A tyrosine on an exposed strand stood out at the binding site of this target, a Cyanovirin-N domain-containing protein from Diaporthe. Two helices of a 78-residue minibinder met it. Every structure and outcome described here was computed, and none was measured.

Target sequence: MSNLIFFLLLFSLAAANLGSYQNFTFSCESIYSFGEEHRNISAVCRRDAVVSHLDLNDCIGNVQGQLVCSNQNYLNTCWDCNFTQLAIHEPAWLECNCDTNDGIDMRVAKNLNDCVGNDDGQLRC

Starting binder: MIEELLKGFSGEDLELLEDVVDNGLKQFPGEEGDEVIEKILEEYPDEDVDVIAMKINDAILYLMQGYSVEEALELVKN

Predicted structure:
Amino acid sequence: MSNLIFFLLLFSLAAANLGSYQNFTFSCESIYSFGEEHRNISAVCRRDAVVSHLDLNDCIGNVQGQLVCSNQNYLNTCWDCNFTQLAIHEPAWLECNCDTNDGIDMRVAKNLNDCVGNDDGQLRC
Amino acid sequence: MIEELLKGFSGEDLELLEDVVDNGLKQFPGEEGDEVIEKILEEYPDEDVDVIAMKINDAILYLMQGYSVEEALELVKN
């Protein structure tokens, strides 16, 4: 069995949770986050547009210790969150401690490009 | 020094900038991170808070990409 077949299986699993809107960092700049556990993100997604805002608590939930797009209320069971982006137009990440169903917590991360897109200058999830 | 510069803001504006500064310094700790934030707060005290937040975050990202303090500050001027 080639390593290529193994890599293809991993790519399939990695794409299992995608939101209705995706890839906002590819066309948005000046991205920053603020508020409780980095719930709010702001970005300029068109050259002549004003700053667009989005509440990630309306976009992301915690399902069994995993951050899940097209869901909500991750703040109910996640804490100590960080928002990071290593370079302009690279993916942005939300990383938190989150409860599991078993009462154990886990440190988990989500690529926000899976959950958030740019809809004609507006951040959408 | 950053704390003194933030005293010019209050309410939600202060909370927003404190979060942006805290996140920036977590991503790029050290003297150069402190310096770009201080210089931005000193140079743009009358700008809208969203504009200040964008400049701070962009300057930190330029430092992370290997730009100097001077280069990062020039890049965020517009």
């Amino acid at each position: 069995m080639s390593n290529l077949i193994f890599f293809l299986l991993l790519f399939s699993l990695a794409a299992a949770n995608l939101g209705s809107y995706q890839n906002f960092t590819f066309s948005c700049e000046s991205i920053y986050s603020f508020g409780e556990e980095h719930r709010n993100i702001s970005a300029v997604c068109r050259r002549d547009a004003v700053v667009s805002h989005l509440d990630l608590n309306d976009c992301i939930g915690n399902v069994q210790g995993q951050l899940v797009c097209s869901n909500q209320n991750y703040l109910n069971t996640c804490w100590d969150c960080n928002f990071t982006q290593l370079a302009i137009h690279e993916p942005a990440w939300l990383e938190c401690n989150c409860d599991t169903n078993d009462g154990i917590d886990m440190r988990v991360a989500k690529n926000l490009n899976d959950c958030v897109g740019n809809d004609d200058g507006q951040l959408r999830c | 020094m950053i704390e003194e510069l933030l005293k010019g803001f209050s309410g939600e504006d202060l909370e927003l900038l404190e979060d942006v500064v805290d996140n920036g310094l977590k991503q790029f700790p050290g003297e150069e991170g402190d310096e770009v934030i201080e210089k931005i707060l000193e140079e743009y005290p009358d700008e809208d808070v969203d504009v200040i937040a964008m400049k701070i975050n962009d300057a930190i990202l330029y430092l992370m990409q290997g730009y100097s303090v001077e280069e990062a500050l020039e890049l965020v001027k517009n």

The binder's Val20, Ala53, Met54 and Asn57 gathered around that tyrosine, Tyr32. Binder helix 2 also ran past the target's Phe34, His38 and Phe83 to Gln85, while helix 4 reached from Ser30 to the loop bearing Leu86, Ala87 and Ile88. Each mutant was compared with the template, the best design up to that point. Its swaps, all in the binder, came in pairs, so their separate effects can only be inferred.

## Mutant 1: D50E and M64K

D50E and M64K, both in helix 4, were predicted to strengthen binding. Glu50 gave up the aspartate's hydrogen bond to the target's Tyr32. Lys64 lay against the target's Leu86, as methionine had, and added a hydrogen bond to the Gln85 backbone. Lysine's greasy stem and polar tip may suit this loop. Both swaps entered the template.

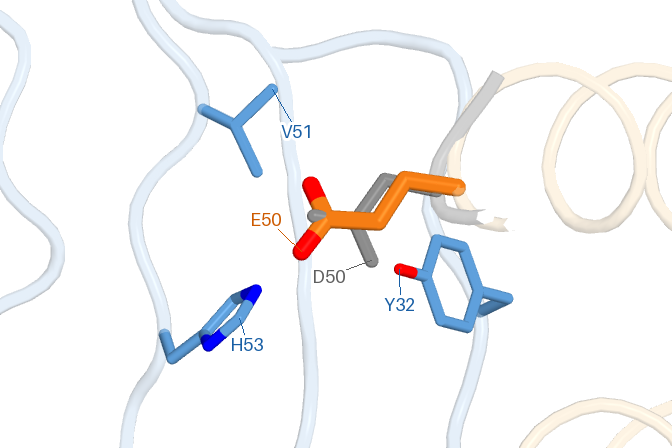
D50E beside the target's Tyr32, Val51 and His53, with the old side chain gray, the new one orange and target residues blue. Dashes in these pictures mark polar contacts in a single prediction; the text counts only contacts that most of the models share.

## Mutant 2: N23T and Q27Y

With N23T and Q27Y in helix 2, the mutant scored far below the template and was dropped. It could not be placed reliably on the target. Asn23 and Gln27 had hydrogen-bonded to the target's backbone at Phe83, and Gln27 also at Gln85, a job that short threonine and bulky tyrosine may do poorly.

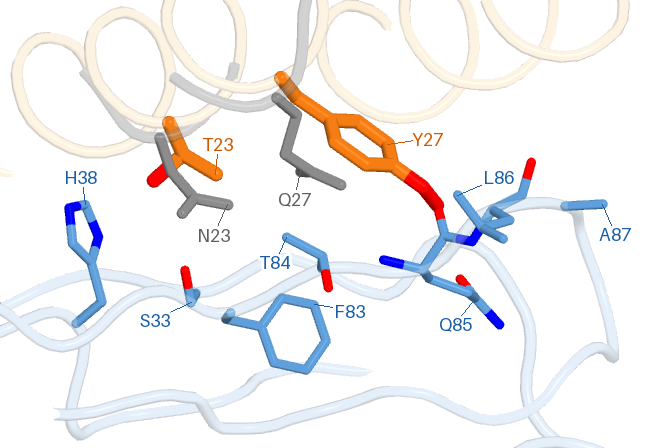
Q27Y and N23T near the target's His38, Phe83, Thr84 and Gln85.

## Mutant 3: D19E and Q27F

D19E and Q27F made the modelled interaction much weaker and were discarded. The binding arrangement became uncertain. Asp19, in helix 2, had touched the target's Phe34 and bonded to the Gly35 backbone, which a longer acid might overshoot. Phenylalanine's ring cannot make Gln27's hydrogen bonds.

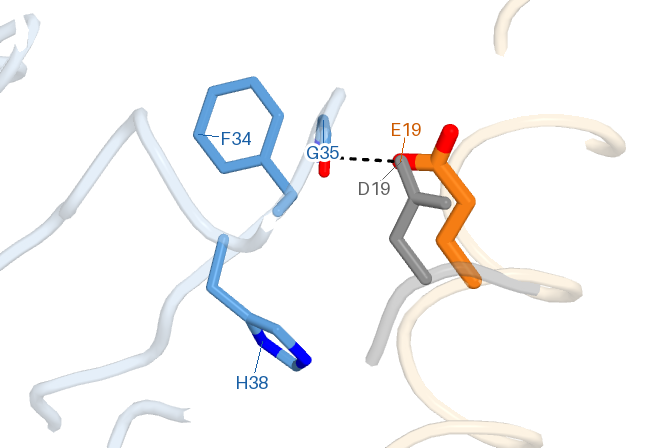
D19E by the target's Phe34, Gly35 and His38.

## Mutant 4: L25K and K26R

The helix 2 swaps L25K and K26R scored above the template and were kept. Position 25 had no lasting target contact either way. Lys26 had only grazed the target's His38 and Asn82, whereas Arg26 rested on Asn82 and hydrogen-bonded to Asn82, Thr84 and the Phe83 backbone. Arginine's broad tip can serve several acceptors at once, a plausible source of the gain.

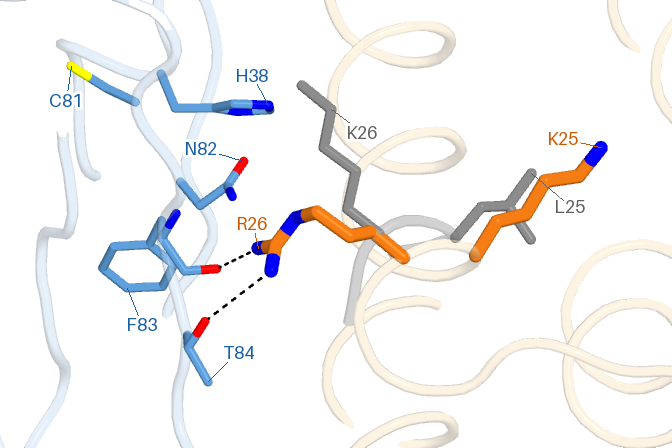
K26R and L25K with the target's His38, Asn82, Phe83 and Thr84.

## Mutant 5: R26K and Q27N

R26K with Q27N was predicted to weaken binding, so the template stood. Returning to lysine erased Arg26's hydrogen bonds, suggesting that positive charge alone was not enough. The shorter Asn27 still touched the target's Thr84 but bonded to the backbone of Phe83 instead of Gln85.

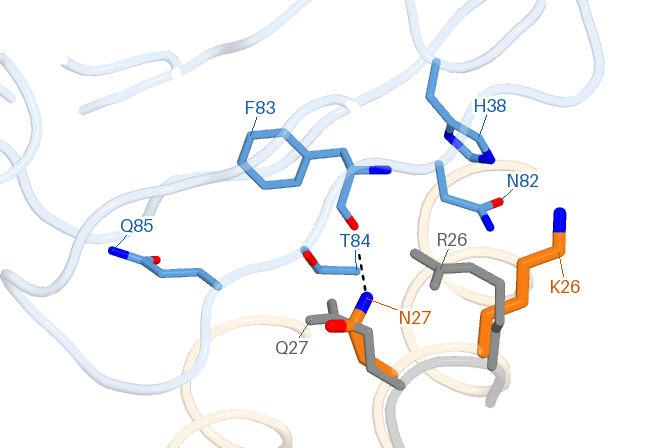
Q27N and R26K along the target's Asn82, Phe83, Thr84 and Gln85.

## Mutant 6: L16T and M54K

The modelled interaction got far weaker with L16T and M54K, and neither was retained. No dependable placement emerged. Leu16, in helix 2, had covered the target's Tyr32 and Phe34, and Met54, in helix 4, had lain across Ser30, Tyr32 and Val51. A hydroxyl and a charge probably sat badly on this largely nonpolar surface.

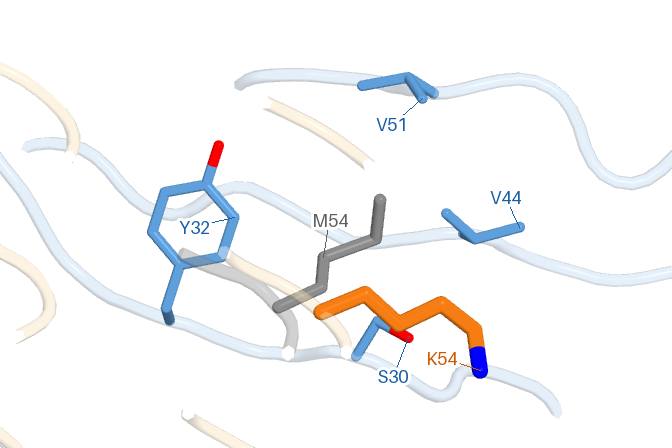
M54K among the target's Ser30, Tyr32, Val44 and Val51.

## Mutant 7: N23Q and Q65A

N23Q and Q65A scored far below the template and were set aside. Gln23 kept the bond to the target's Phe83 backbone and added bonds to His38 and Asn82, but the binder's Arg26 lost Asn82, perhaps displaced by its longer neighbour. In helix 4, Ala65 lost glutamine's contact with the target's Ala87. New hydrogen bonds did not guarantee a better prediction.

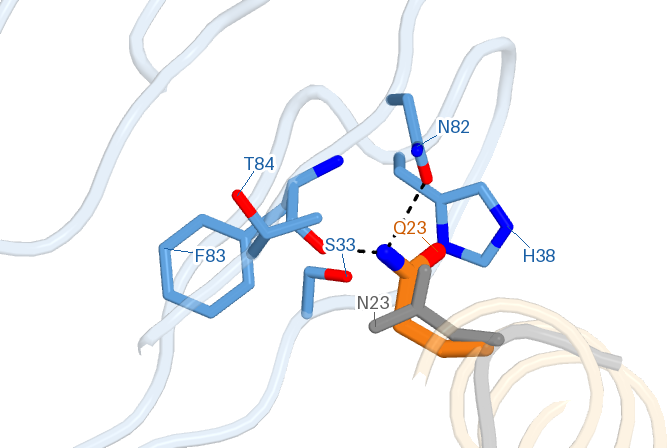
N23Q near the target's His38, Asn82 and Phe83.

## Mutant 8: Q27S and M54I

Q27S and M54I were predicted to weaken binding greatly and went no further. Ser27 only brushed the target's Thr84 and lacked the Gln85 backbone bond. Branched Ile54 kept Ser30 and Tyr32 but missed Val51, so both side chains seemed short of reach. The binder's Leu16 also left the target's Tyr32 and Phe34.

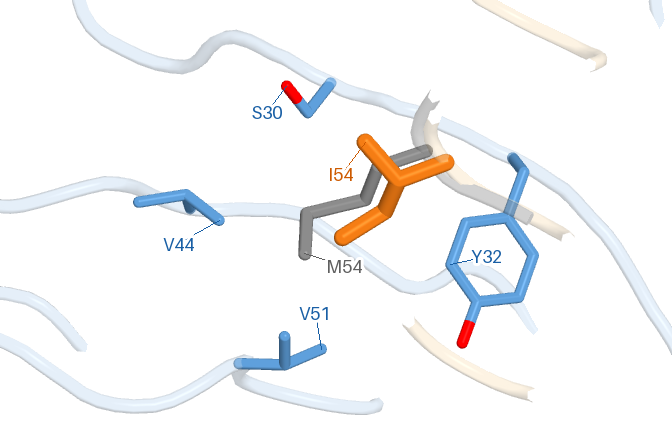
M54I facing the target's Ser30, Tyr32, Val44 and Val51.

## Mutant 9: Q27K and L61K

Q27K and L61K left the modelled interaction much weaker, and the template was unchanged. The mutant's position on the target was unresolved. Leu61, in helix 4, had nestled against the target's Gln85 and Ile88, where a charge may be costly to bury. Lys27 lacked the amide that had bonded to the Gln85 backbone.

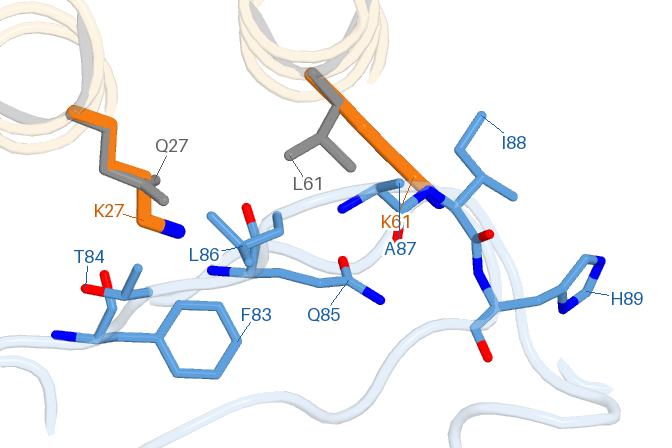
L61K and Q27K, laid onto the earlier design's pose, by the target's Thr84, Gln85, Leu86 and Ile88.

## Mutant 10: Q65S and L75K

Q65S and L75K were predicted to strengthen binding and joined the template. Gln65 had leaned on the target's Ala87, while Ser65 merely skimmed Leu86 and Ala87. Position 75, in helix 5, stayed clear of the target. The contacts did not explain the gain.

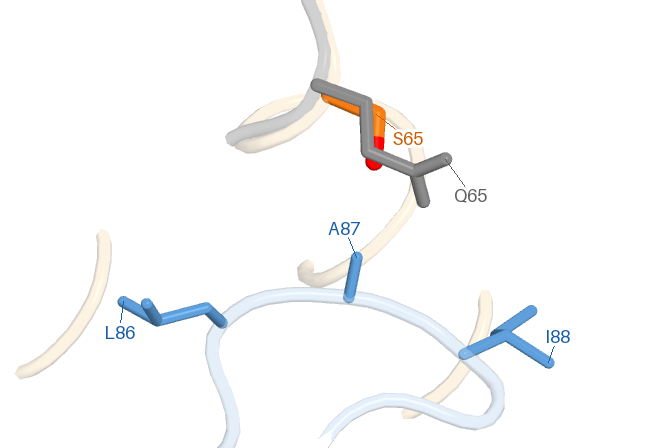
Q65S beside the target's Leu86, Ala87 and Ile88.

## Mutant 11: N23K and R26E

A mutant carrying N23K and R26E scored far below the template and was abandoned. Its docking was too uncertain to read. Asn23 and Arg26 had both bonded to the target's Phe83 backbone. Glutamate cannot donate hydrogen bonds as arginine does, and lysine may be too long for position 23.

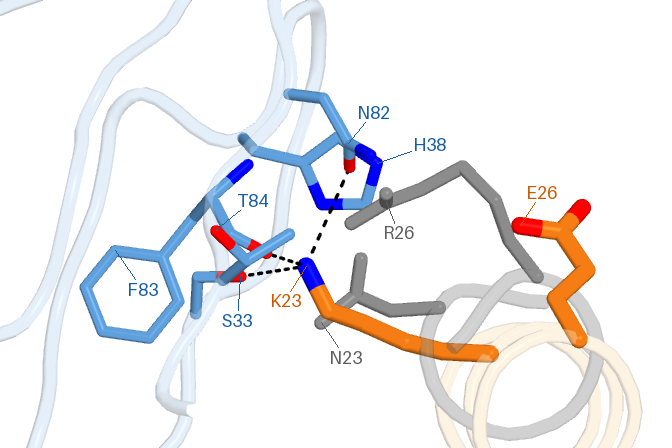
N23K and R26E with the target's His38, Asn82, Phe83 and Thr84.

## Mutant 12: R26I and K64H

R26I and K64H were predicted to weaken binding sharply and were not kept. Ile26 still touched the target's Asn82 and His64 still touched Leu86, but the hydrogen bonds of Arg26 and Lys64 were gone. Touch alone apparently could not replace long donors.

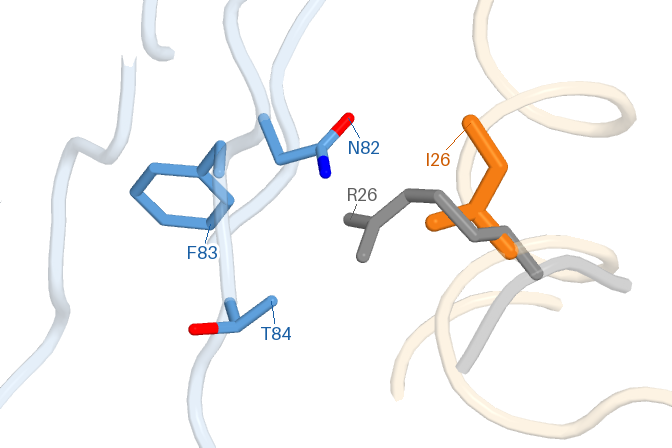
R26I against the target's Asn82, Phe83 and Thr84.

## Mutant 13: V20I and K64Y

With V20I and K64Y the modelled interaction became far weaker, so the template held. No trustworthy arrangement was found. Val20, in helix 2, had sat against the target's Tyr32, where isoleucine might crowd the ring. Rigid Tyr64 may have been unable to copy lysine's bond to the Gln85 backbone.

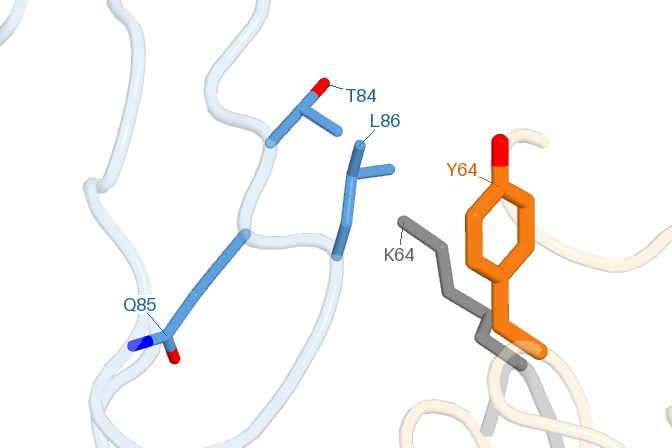
K64Y by the target's Thr84, Gln85 and Leu86.

## Mutant 14: R26Q and D58L

R26Q and D58L scored well below the template, a large drop, and were discarded. Gln26, though polar, touched the target's Asn82 without making arginine's hydrogen bonds. In helix 4, Leu58 traded the aspartate's bond to the target's Ser30 for contact with Ile88, and the binder's Val20 left Tyr32. The new nonpolar contact seemed poor compensation.

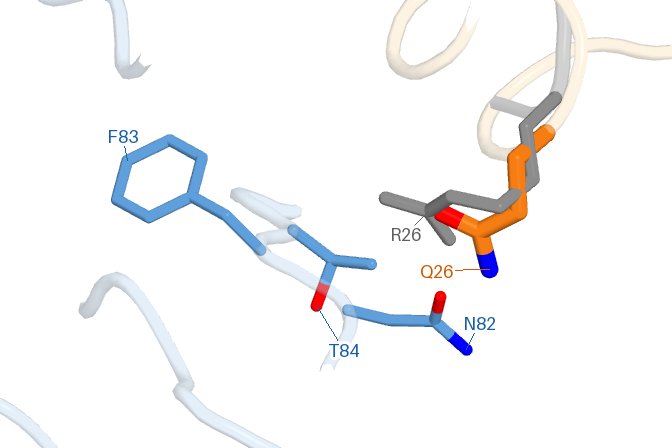
R26Q next to the target's Asn82, Phe83 and Thr84.

## Mutant 15: L16V and D22H

The modelled interaction got stronger with L16V and D22H, and both were carried forward. Val16 stayed on the target's Phe34 but no longer reached Tyr32. Position 22, in helix 2, had no persistent target contact before or after, so the contacts left the improvement unexplained.

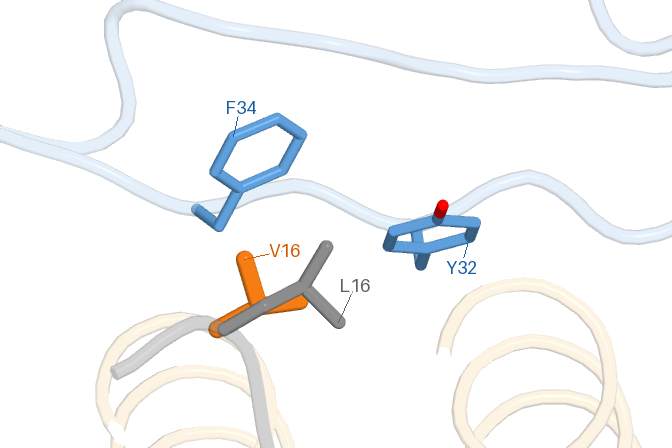
L16V with the target's Tyr32 and Phe34.

## Mutant 16: Q27N and S65M

Q27N and S65M scored far below the template and were dropped. Asn27 again bonded to the target's Phe83 backbone instead of Gln85, and Met65 settled on Ala87 and Ile88. The binder's Arg26 lost its bonds to Phe83 and Thr84, forming a salt bridge with the target's Asp80 but approaching the like-charged Arg107. That rearrangement may have outweighed the added loop contact.

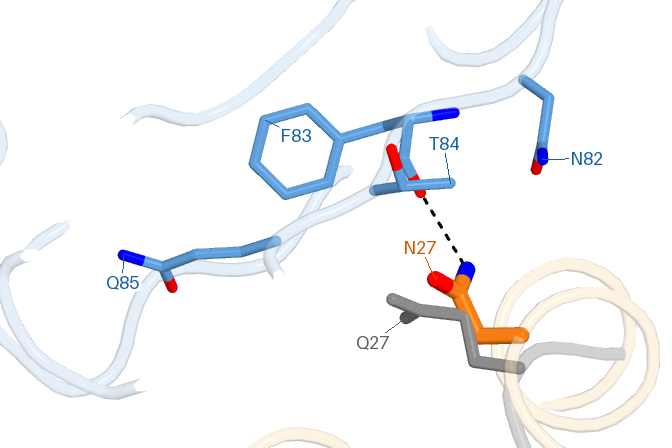
Q27N alongside the target's Asn82, Phe83, Thr84 and Gln85.

## The resulting design

Mutant 15 was the best overall, combining D50E, M64K, L25K, K26R, Q65S, L75K, L16V and D22H. It scored far above the starting binder, and its interface was predicted with confidence.

Final binder: MIEELLKGFSGEDLEVLEDVVHNGKRQFPGEEGDEVIEKILEEYPDEDVEVIAMKINDAILYLKSGYSVEEALEKVKN

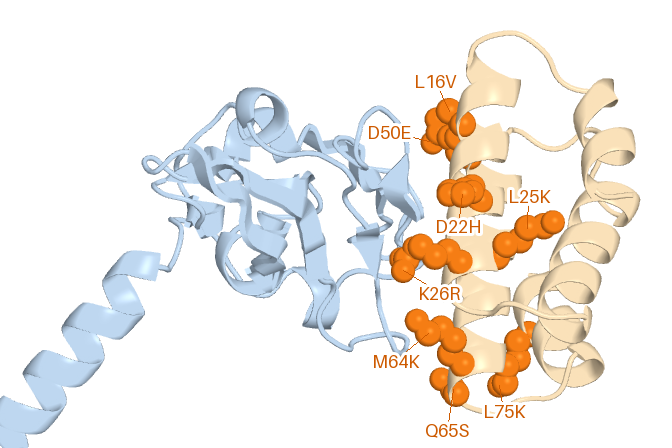
The final complex, with the target pale blue, the binder pale orange and side chains that differ from the start as orange spheres.

## What the target wants

The predictions favored precisely sized polar side chains along the target's exposed backbone: Asp19 at Gly35, Asn23 at Phe83, Gln27 and Lys64 at Gln85, and Arg26 spanning Asn82 to Thr84. Every mutant that replaced Asn23, Arg26, Gln27 or Lys64 scored lower, though always alongside a second swap.

Around the target's Tyr32 and Phe34, they favored compact nonpolar residues at binder positions 16, 20 and 53, with flexible Met54 reaching Val51. The binder's Asn57 and Asp58 bonded to the Ile31 backbone and Ser30, while its Leu61 and Tyr62 covered Ile88. Positions 22, 25, 50, 65 and 75 accepted change.

The models argued against lysine at nonpolar positions 54 and 61, aromatic rings at 27 and 64, and trading established hydrogen bonds for extra surface contact.